# Nanobody design against pyridoxine/pyridoxamine 5'-phosphate oxidase

The binder covers a surface of pyridoxine/pyridoxamine 5'-phosphate oxidase that comprises a helix with mixed hydrophobic and charged side chains, a strand leading into a charged loop, and another charged helical patch. The binder is a 123-residue nanobody (VHH), and numbering is sequential along each chain. All structures and binding outcomes here are computed rather than measured.

Target sequence: MTTLADLRTNYSRASLDAADVNPNPFVQFDVWFKEALDAQLPEPNTMTLATVDESGRPSARIVLIKGADERGFVFFTNYESRKGRELAHNPNAALLFYWIELERQVRVEGRIEKTSEEESDRYFASRPLGSRIGAWASEQSAVIESRALLEAREKEIGARFGENPPRPPHWGGYRLVPSSIEFWQGRPSRLHDRLLYTRDAASASGWKIARLAP

Starting nanobody: EVQLLESGGGEVQPGGSLRLSCAASGFVFDIYAMSWYRQAPGKQREWVSTITSGGSTNYAESVKGRFTISRDNAKNTLYLQMSSLRAEDTAVYYCAKFLLFYSSSSPDDVSYWGQGTLVTVKP

This is the structural model for those sequences.
């Protein structure tokens, strides 16, 4: 019988070689995501989003991925937050999934685009009412005077819209369209395995794979 | 490549039963929510049922109590057991795969569709 500890140990010691991975990086991501779920990692869909301001200064914060397929990685946020303002100026971004218990990282680089208004509306409507009211009440990254002011705004919004608030125009989805995806596997030897997928129109999968030095 | 191959459709008398299957390949089946949709002649495609990766199920009101969605992750297969069939259940039935982390009743959120299998309930 394979225990959870055995499963985590097995994956943290696994090798990563081009001959053994799926030629489609989104399928390979699914394989590793399933392994993270099987190993019962907490919140394996959390990741770091890195953005750059107009002066070239980087910033980063945690976001939750809310969708993924061959079109890219989707998350929802306040477009007027710091990350939203930076992405409006410079749509180049990076995502980092870090699954420390398995000694794994997935590093995604690409360009951000907004999801359609229809996609954002559908996702917003699916959220719990409290979350929908909260999206109206808070000015993410803004300085506010107190929690009491935030609570008063929430009460006002609830009274204004009842149980069916529409999506705020400043809230919606982004999709990162990858140009590269790297799979990183830690090894006890410190000679870590790194496989980089980049777009390649000549390949049957549309992607080519290169091994990177550790 | 993603493939969703439905089977099990056919003709049945009112009150009868059918079991639809959808064989999936080209993706890691276990971690995706999966759905059945149907499209009657001249109608828009409508949601029938969804099963999450964790096995939670939800049904359109019109089929609740008569249809059962299930999945076999070892065989990469989605099922729809249909019973107490009625004339209004006549349609082409489609297997549908969502984006990772998504599930909804909207066909616009479907990532891939199967080719469909026809169910005809005779008058």
């Amino acid at each position: 019988m394979t225990t959870l500890a055995d499963l985590r140990t097995n994956y943290s010691r696994a090798s990563l070689d081009a001959a053994d991975v799926n030629p489609n990086p989104f399928v390979q991501f699914d394989v590793w995501f399933k392994e993270a779920l099987d190993a019962q990692l907490p919140e394996p869909n959390t990741m770091t989003l890195a953005t750059v301001d107009e002066s070239g200064r980087p910033s980063a914060r945690i976001v939750l991925i809310k969708g993924a397929d061959e079109r890219g990685f989707v998350f929802f946020t306040n477009y007027e937050s710091r990350k939203g303002r930076e992405l409006a100026h410079n749509p180049n971004a990076a995502l980092l999934f870090y699954w420390i218990e398995l000694e794994r990282q997935v590093r995604v680089e690409g360009r951000i685009e907004k999801t359609s208004e229809e996609e954002s509306d559908r996702y917003f409507a699916s959220r719990p009412l409290g979350s929908r009211i909260g999206a109206w009440a808070s000015e993410q990254s803004a300085v506010i005077e107190s929690r009491a002011l935030l609570e008063a705004r929430e009460k006002e919004i609830g009274a204004r819209f009842g149980e069916n608030p529409p999506r705020p125009p400043h809230w919606g989805g982004y999709r990162l369209v990858p140009s590269s995806i790297e799979f990183w596997q830690g090894r006890p030897s410190r000679l870590h395995d790194r496989l980089l997928y980049t777009r390649d129109a000549a390949s049957a999968s549309g992607w080519k794979i290169a091994r990177l030095a550790p | 490549e993603v493939q969703l191959l439905e089977s099990g459709g056919g003709e049945v008398q009112p009150g009868g039963s059918l079991r639809l299957s959808c064989a999936a390949s080209g993706f890691v089946f276990d971690i995706y929510a999966m759905s059945w949709y149907r499209q009657a002649p001249g109608k828009q495609r409508e949601w029938v049922s969804t099963i999450t990766s964790g096995g939670s199920t939800n049904y359109a009101e019109s089929v609740k109590g008569r249809f059962t969605i299930s999945r076999d992750n070892a065989k990469n297969t989605l099922y729809l057991q249909m019973s107490s069939l009625r004339a209004e259940d006549t349609a082409v039935y489609y297997c549908a795969k969502f984006l990772l982390f998504y599930s909804s009743s909207s066909p616009d959120d479907v990532s891939y569709w199967g080719q469909g299998t026809l169910v005809t309930v005779k008058p």

Initially, the binder's CDR1 loop lies along the first helix: Val28 and Ile31 supply nonpolar contact, Asp30 pairs with target Lys34, and Tyr32 hydrogen-bonds to target Asp30. In CDR3, Leu100 and Phe101 meet target Phe33 and the strand, while Asp108 and Asp109 form salt bridges with target Arg122. Each round edits the parent, meaning the best design so far.

## Round 1: p.Leu99Arg

With p.Leu99Arg applied, predicted binding is enhanced. Binder Leu99, in CDR3, rests a nonpolar side chain against acidic target Asp69. Arginine forms a salt bridge there, which plausibly outweighs the cost of lying against the target's positively charged Arg71.

Nearby, binder Tyr102 leaves target Tyr123 to touch Gly67 and hydrogen-bond to Glu119, while binder Leu100 loses its backbone hydrogen bond to target Ala68. The edit is carried forward.

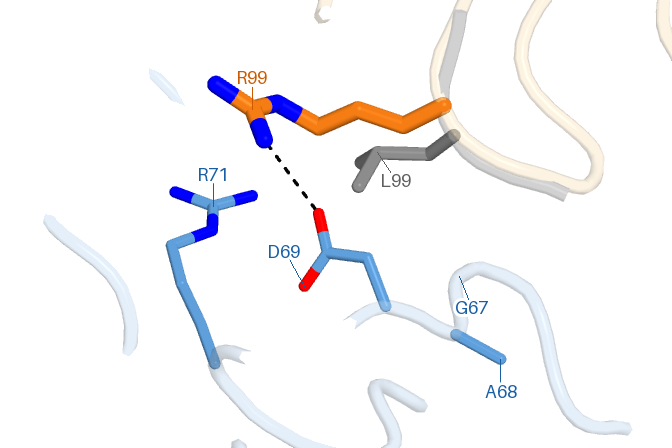
The p.Leu99Arg site near target Asp69 and Arg71, with the old side chain gray, the new one orange and target residues blue. Each close-up shows one of several predicted models, with close polar atoms joined by dashes; some don't hold up in repeat predictions, and the text doesn't count them.

## Round 2: p.Ile31Tyr/p.Arg99Asn

With p.Ile31Tyr/p.Arg99Asn, the binder's modelled hold loosens sharply. Parent Ile31 sits against target Asp30, Phe33, Lys34 and Leu37, where tyrosine may be too bulky. Neutral asparagine also cannot form a salt bridge with target Asp69. The variant has no reliable placement, so both explanations are inferences, and the parent stays.

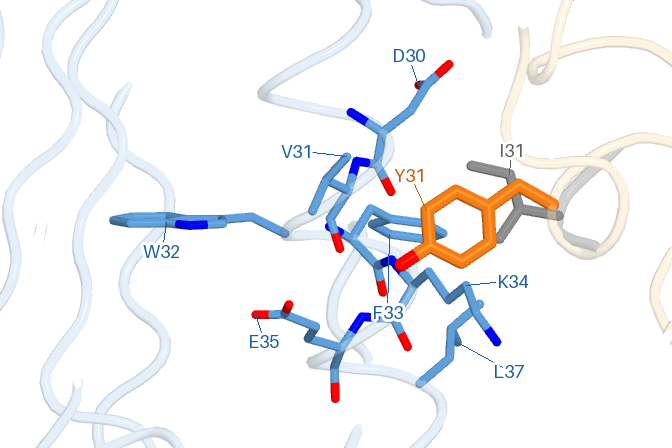
The p.Ile31Tyr edit laid onto the parent's pose, beside target Asp30, Phe33, Lys34 and Leu37.

## Round 3: p.Val28Ile/p.Asp108Glu

After p.Val28Ile/p.Asp108Glu, affinity is expected to increase. Binder Ile28 meets target Asp30, Val31 and Lys34 just as valine does, and its extra carbon may fill the space better. Binder Glu108 still touches target Arg122 but lacks aspartate's salt bridge.

Elsewhere, binder Phe101 gains contact with target Ala68, and binder Asp30 loses its close fit against target Lys34. Neither edit can be credited alone, and both enter the parent.

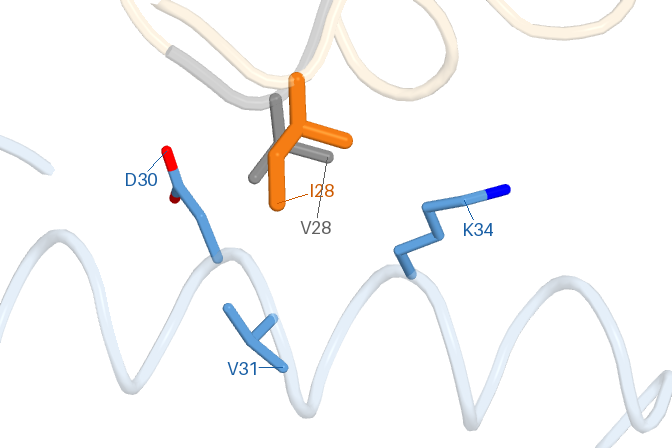
The p.Val28Ile site with target Asp30, Val31 and Lys34.

## Round 4: p.Ser104Tyr/p.Glu108Asn/p.Asp109Tyr

Variant p.Ser104Tyr/p.Glu108Asn/p.Asp109Tyr is predicted to bind far more loosely than the parent. In the parent's CDR3, Ser104 has no lasting target contact, while Glu108 leans on target Arg122 and Asp109 pairs with its charge. Removing both acids may spoil that electrostatic match, although the modelled complex is too uncertain to show it. The edits are dropped.

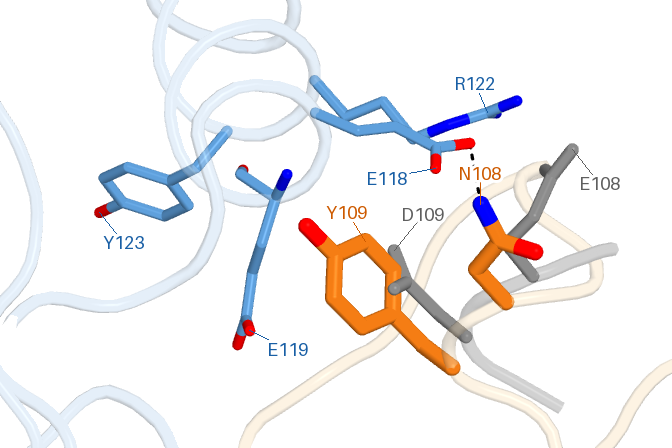
The p.Glu108Asn/p.Asp109Tyr sites with target Glu119, Arg122 and Tyr123.

## Round 5: p.Ile31Leu/p.Asp109Glu

With p.Ile31Leu/p.Asp109Glu applied, computed binding is greatly reduced. Both edits are conservative, yet no dependable complex emerges. Leucine branches differently from isoleucine and may fit poorly by target Phe33 and Leu37, while the longer glutamate may misplace the charge facing target Arg122. Either could be responsible, and neither is kept.

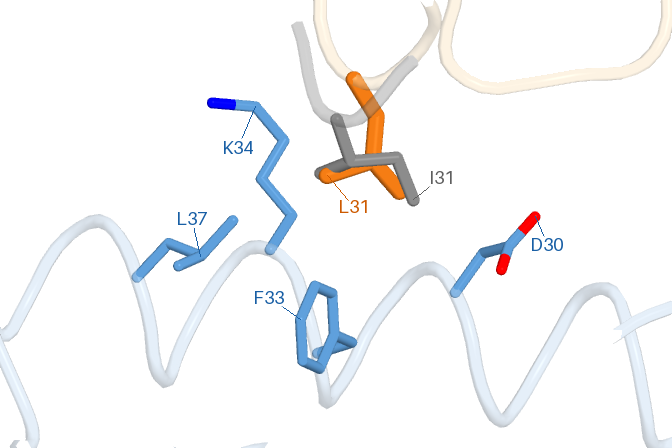
The p.Ile31Leu site with target Asp30, Phe33, Lys34 and Leu37.

## Round 6: p.Leu100Phe

With p.Leu100Phe, the predicted hold weakens severely. Parent Leu100 nestles against target Phe29 and Ala68, and its backbone hydrogen bond to Ala68 is present again in this parent. Phenylalanine is also hydrophobic but leaves the binder without a credible position, suggesting that size or shape matters beside the strand. Leucine stays.

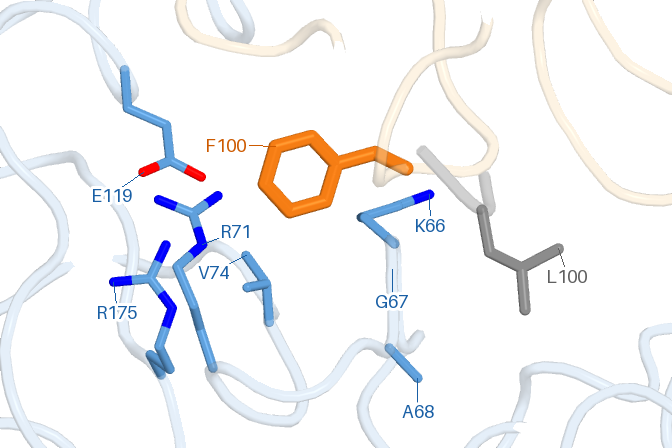
The p.Leu100Phe site with target Gly67, Ala68, Arg71 and Val74.

## Round 7: p.Arg99Lys/p.Phe101Tyr/p.Ser106Glu

After p.Arg99Lys/p.Phe101Tyr/p.Ser106Glu, affinity is expected to fall steeply. Parent Phe101 lies among target Phe33, Asn45 and the stretch from Ile65 to Ala68, where an added hydroxyl may lack room or a partner. Lysine may reach target Asp69 less well than arginine, and binder Ser106 only grazes target Arg122. The variant's placement is unresolved and the effects cannot be separated. The parent stands.

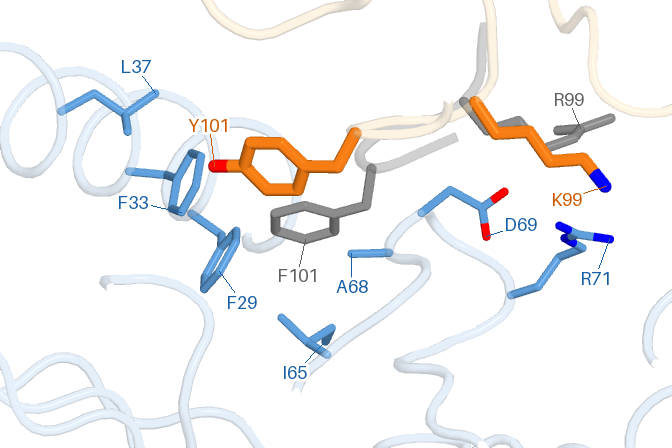
The p.Arg99Lys/p.Phe101Tyr edits laid onto the parent's pose, near target Phe33, Ile65, Asp69 and Arg71.

## Round 8: p.Glu108Trp/p.Asp109Glu

Variant p.Glu108Trp/p.Asp109Glu is modelled as a looser binder than the parent. The pose shifts, with binder Trp108 still touching target Arg122 and adding a backbone hydrogen bond to it. Binder residue 109 switches its salt bridge from target Arg122 to Arg71 and comes near acidic Glu119.

Binder Arg99 now pairs with target Glu119 but approaches positive Arg175. Binder Leu100 gains target Phe33, while binder Tyr102 loses target Gly67 and Glu119. The new repulsions and lost contacts may outweigh the gains, and the edits are set aside.

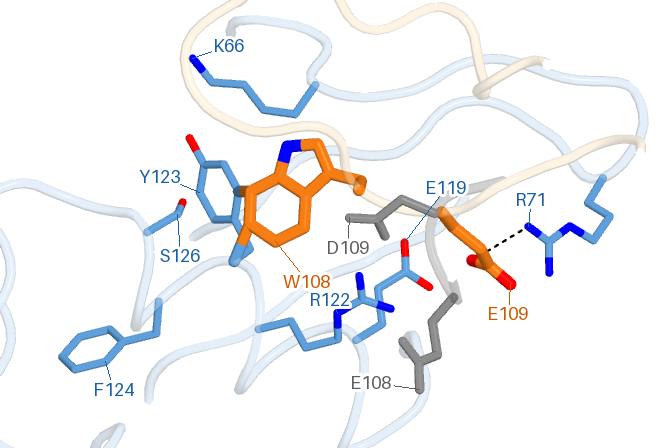
The p.Glu108Trp/p.Asp109Glu sites, with the parent laid onto the new pose, near target Arg71, Glu119 and Arg122.

## Round 9: p.Arg99Gln/p.Leu100Tyr/p.Glu108Asp

With p.Arg99Gln/p.Leu100Tyr/p.Glu108Asp applied, predicted binding is much reduced. No trustworthy arrangement results. Glutamine removes the charge facing target Asp69, and aspartate shortens the side chain by target Arg122. Tyrosine puts a ring at binder position 100, which round 6 suggests could be enough to explain the loss. Nothing is carried forward.

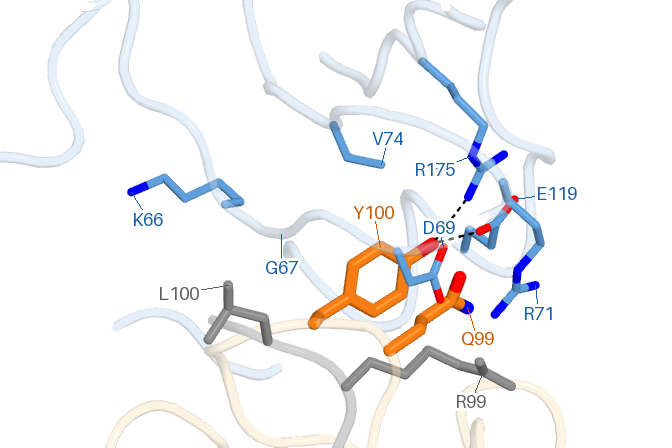
The p.Arg99Gln/p.Leu100Tyr sites with target Gly67, Asp69 and Arg71.

## Round 10: p.Asn58Lys/p.Ser103Asp

With p.Asn58Lys/p.Ser103Asp, the binder's computed hold tightens. Neither position 58 in CDR2 nor position 103 in CDR3 touches the target consistently, before or after, so the contacts do not explain the gain. Both edits join the parent.

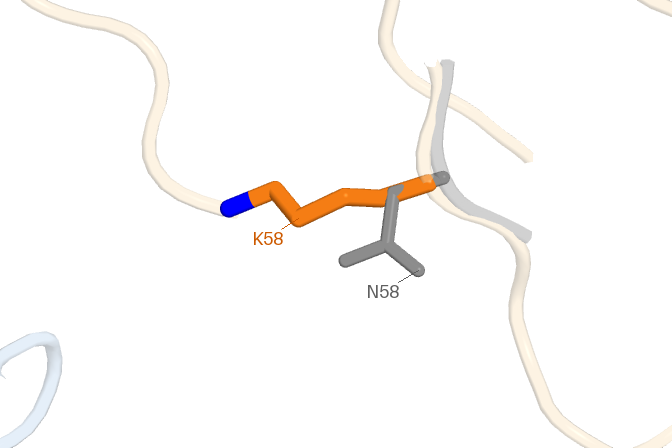
The p.Asn58Lys site, with no target residue close enough to draw.

## Round 11: p.Leu100Lys/p.Tyr102Leu

After p.Leu100Lys/p.Tyr102Leu, affinity is expected to decrease greatly. Lysine brings a charge to the binder's nonpolar contact with target Phe29 and Ala68. Leucine lacks the hydroxyl that binder Tyr102 can offer target Glu119. Both are plausible costs, but the variant cannot be placed with confidence. The parent is retained.

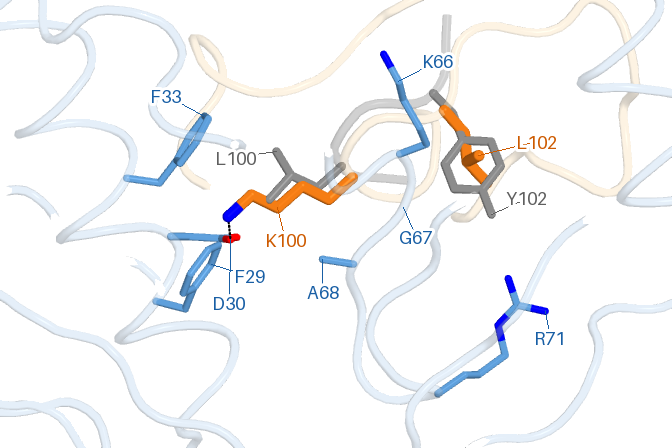
The p.Leu100Lys/p.Tyr102Leu sites with target Phe29, Phe33, Gly67 and Ala68.

## Round 12: p.Ile28Val/p.Thr52Ser/p.Glu108Asp

Variant p.Ile28Val/p.Thr52Ser/p.Glu108Asp is predicted to bind more loosely than the parent. It reverses round 3 and alters a CDR2 position with no persistent target contact. Binder Val28 keeps the same helix neighbours, and binder Asp108 regains its salt bridge with target Arg122. As in round 3, the design with that bridge fares worse, though no single edit is isolated. The parent is unchanged.

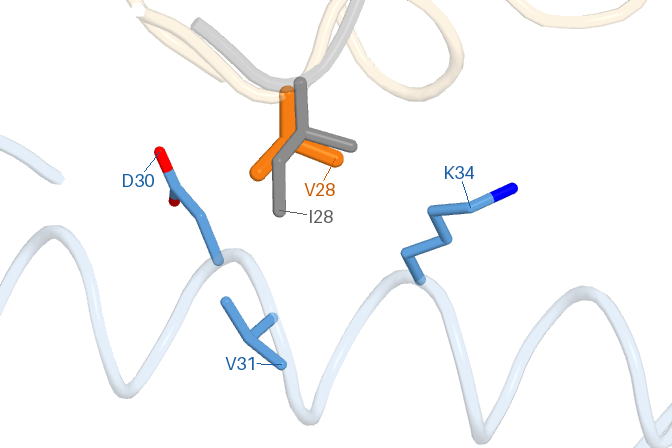
The p.Ile28Val site with target Asp30, Val31 and Lys34.

## Round 13: p.Leu100Thr/p.Tyr102Val/p.Ser106Lys

With p.Leu100Thr/p.Tyr102Val/p.Ser106Lys applied, modelled binding drops heavily. Threonine offers target Phe29 less nonpolar surface, valine's side chain cannot hydrogen-bond to target Glu119, and lysine may repel target Arg122. Without a reliable complex, these remain possibilities. The edits are discarded.

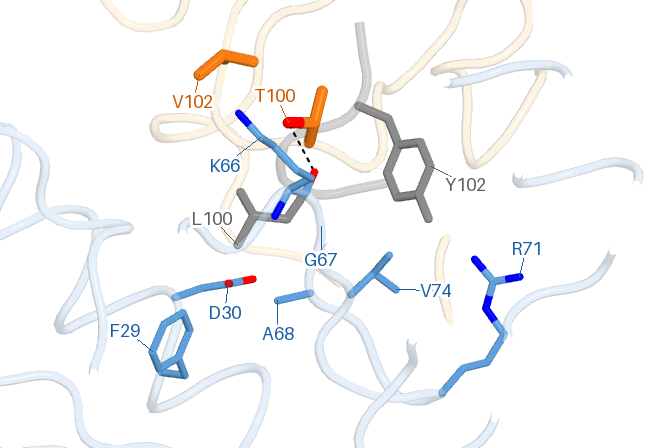
The p.Leu100Thr/p.Tyr102Val sites with target Phe29, Gly67 and Ala68.

## Round 14: p.Ile31His

With p.Ile31His, the predicted hold becomes far looser. A flat, polar ring replaces the branched hydrocarbon against target Phe33 and Leu37, and the binder finds no convincing position. Together with rounds 2 and 5, this lone edit suggests that the helix favors isoleucine's shape as well as its hydrophobicity. Binder Ile31 stays.

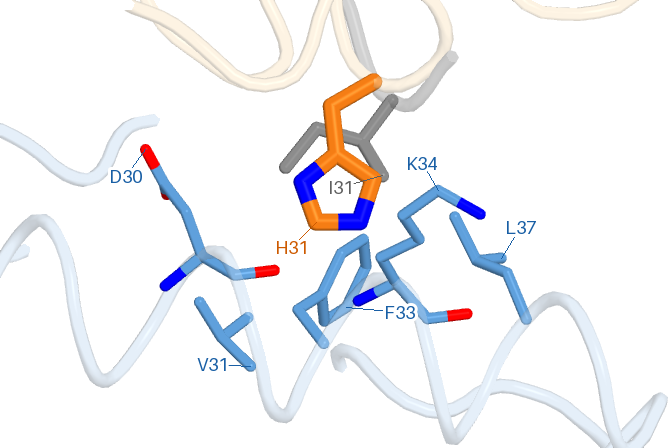
The p.Ile31His site with target Asp30, Phe33, Lys34 and Leu37.

## Round 15: p.Phe101Tyr/p.Asp109Gly

After p.Phe101Tyr/p.Asp109Gly, computed affinity falls sharply. Tyrosine again adds a hydroxyl to the ring beside target Phe33 and Ile65, which in this parent also touches target Phe29. Glycine removes the acid paired with target Arg122 and may make CDR3 more flexible. The bound geometry is uncertain, either edit could be the cause, and neither is kept.

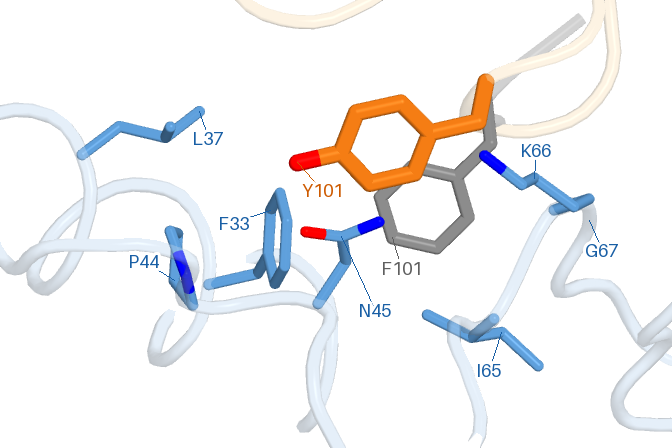
The p.Phe101Tyr site with target Phe33, Asn45, Ile65, Lys66 and Gly67.

## Round 16: p.Thr52Ser/p.Phe98Lys/p.Ser106Tyr

Variant p.Thr52Ser/p.Phe98Lys/p.Ser106Tyr is predicted to bind more tightly than the parent. Where binder Ser106 only brushes target Arg122, Tyr106 lies against it, plausibly because a ring offers arginine a broad surface. Binder positions 52 and 98 make no regular target contact in either design.

Binder Arg99 gains a salt bridge with target Glu70, while binder Asp109 loses its own with target Arg122. The gain belongs to the combination, which is carried forward whole.

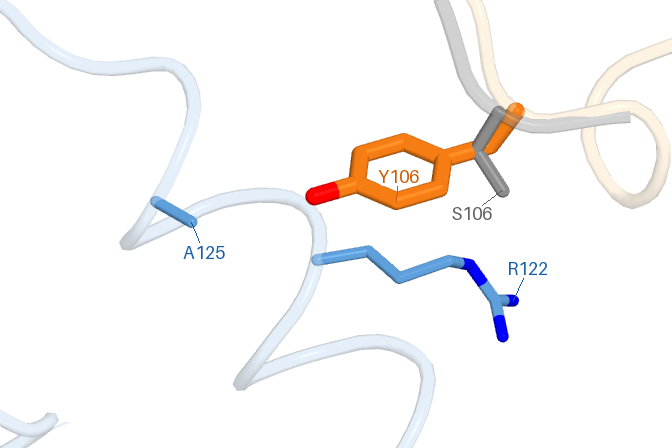
The p.Ser106Tyr site with target Arg122 and Ala125.

## The resulting design

The best design overall carries p.Val28Ile/p.Thr52Ser/p.Asn58Lys/p.Phe98Lys/p.Leu99Arg/p.Ser103Asp/p.Ser106Tyr/p.Asp108Glu. It is predicted to bind far better than the starting nanobody, and its interface is modelled with moderate confidence.

Final sequence: EVQLLESGGGEVQPGGSLRLSCAASGFIFDIYAMSWYRQAPGKQREWVSTISSGGSTKYAESVKGRFTISRDNAKNTLYLQMSSLRAEDTAVYYCAKKRLFYDSSYPEDVSYWGQGTLVTVKP

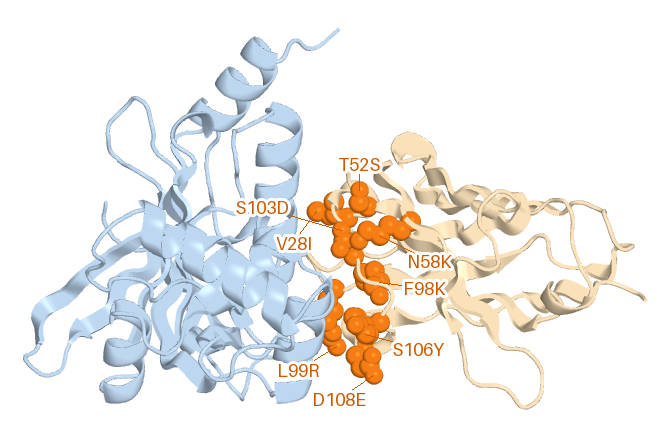
The whole final complex, with the target pale blue, the binder pale orange and side chains that differ from the start as orange spheres.

## What this target wants from a binder

Along the target helix from Phe29 to Leu37, the predictions favor branched hydrophobic side chains in CDR1, namely Ile31 and, less certainly, Ile28. Binder Asp30 and Tyr32 add polar contacts, though alternatives are untested.

At the target strand, they favor a CDR3 with Arg99 facing target Asp69 and Glu70, aliphatic Leu100 against target Phe29 and Ala68, and the plain ring of Phe101 beside target Phe33 and Ile65. Binder Tyr102 supplies a hydrogen bond to target Glu119. Around target Arg122, the favored combination is aromatic Tyr106 with acidic Glu108 and Asp109, although these positions are only tested in grouped edits.

The predictions argue most directly against histidine at binder position 31 and phenylalanine at 100. Grouped edits also caution against other replacements at those positions, tyrosine at 101, aliphatic residues at 102 and giving up Arg99 or Asp109. Even a conservative swap should not be assumed safe on this surface.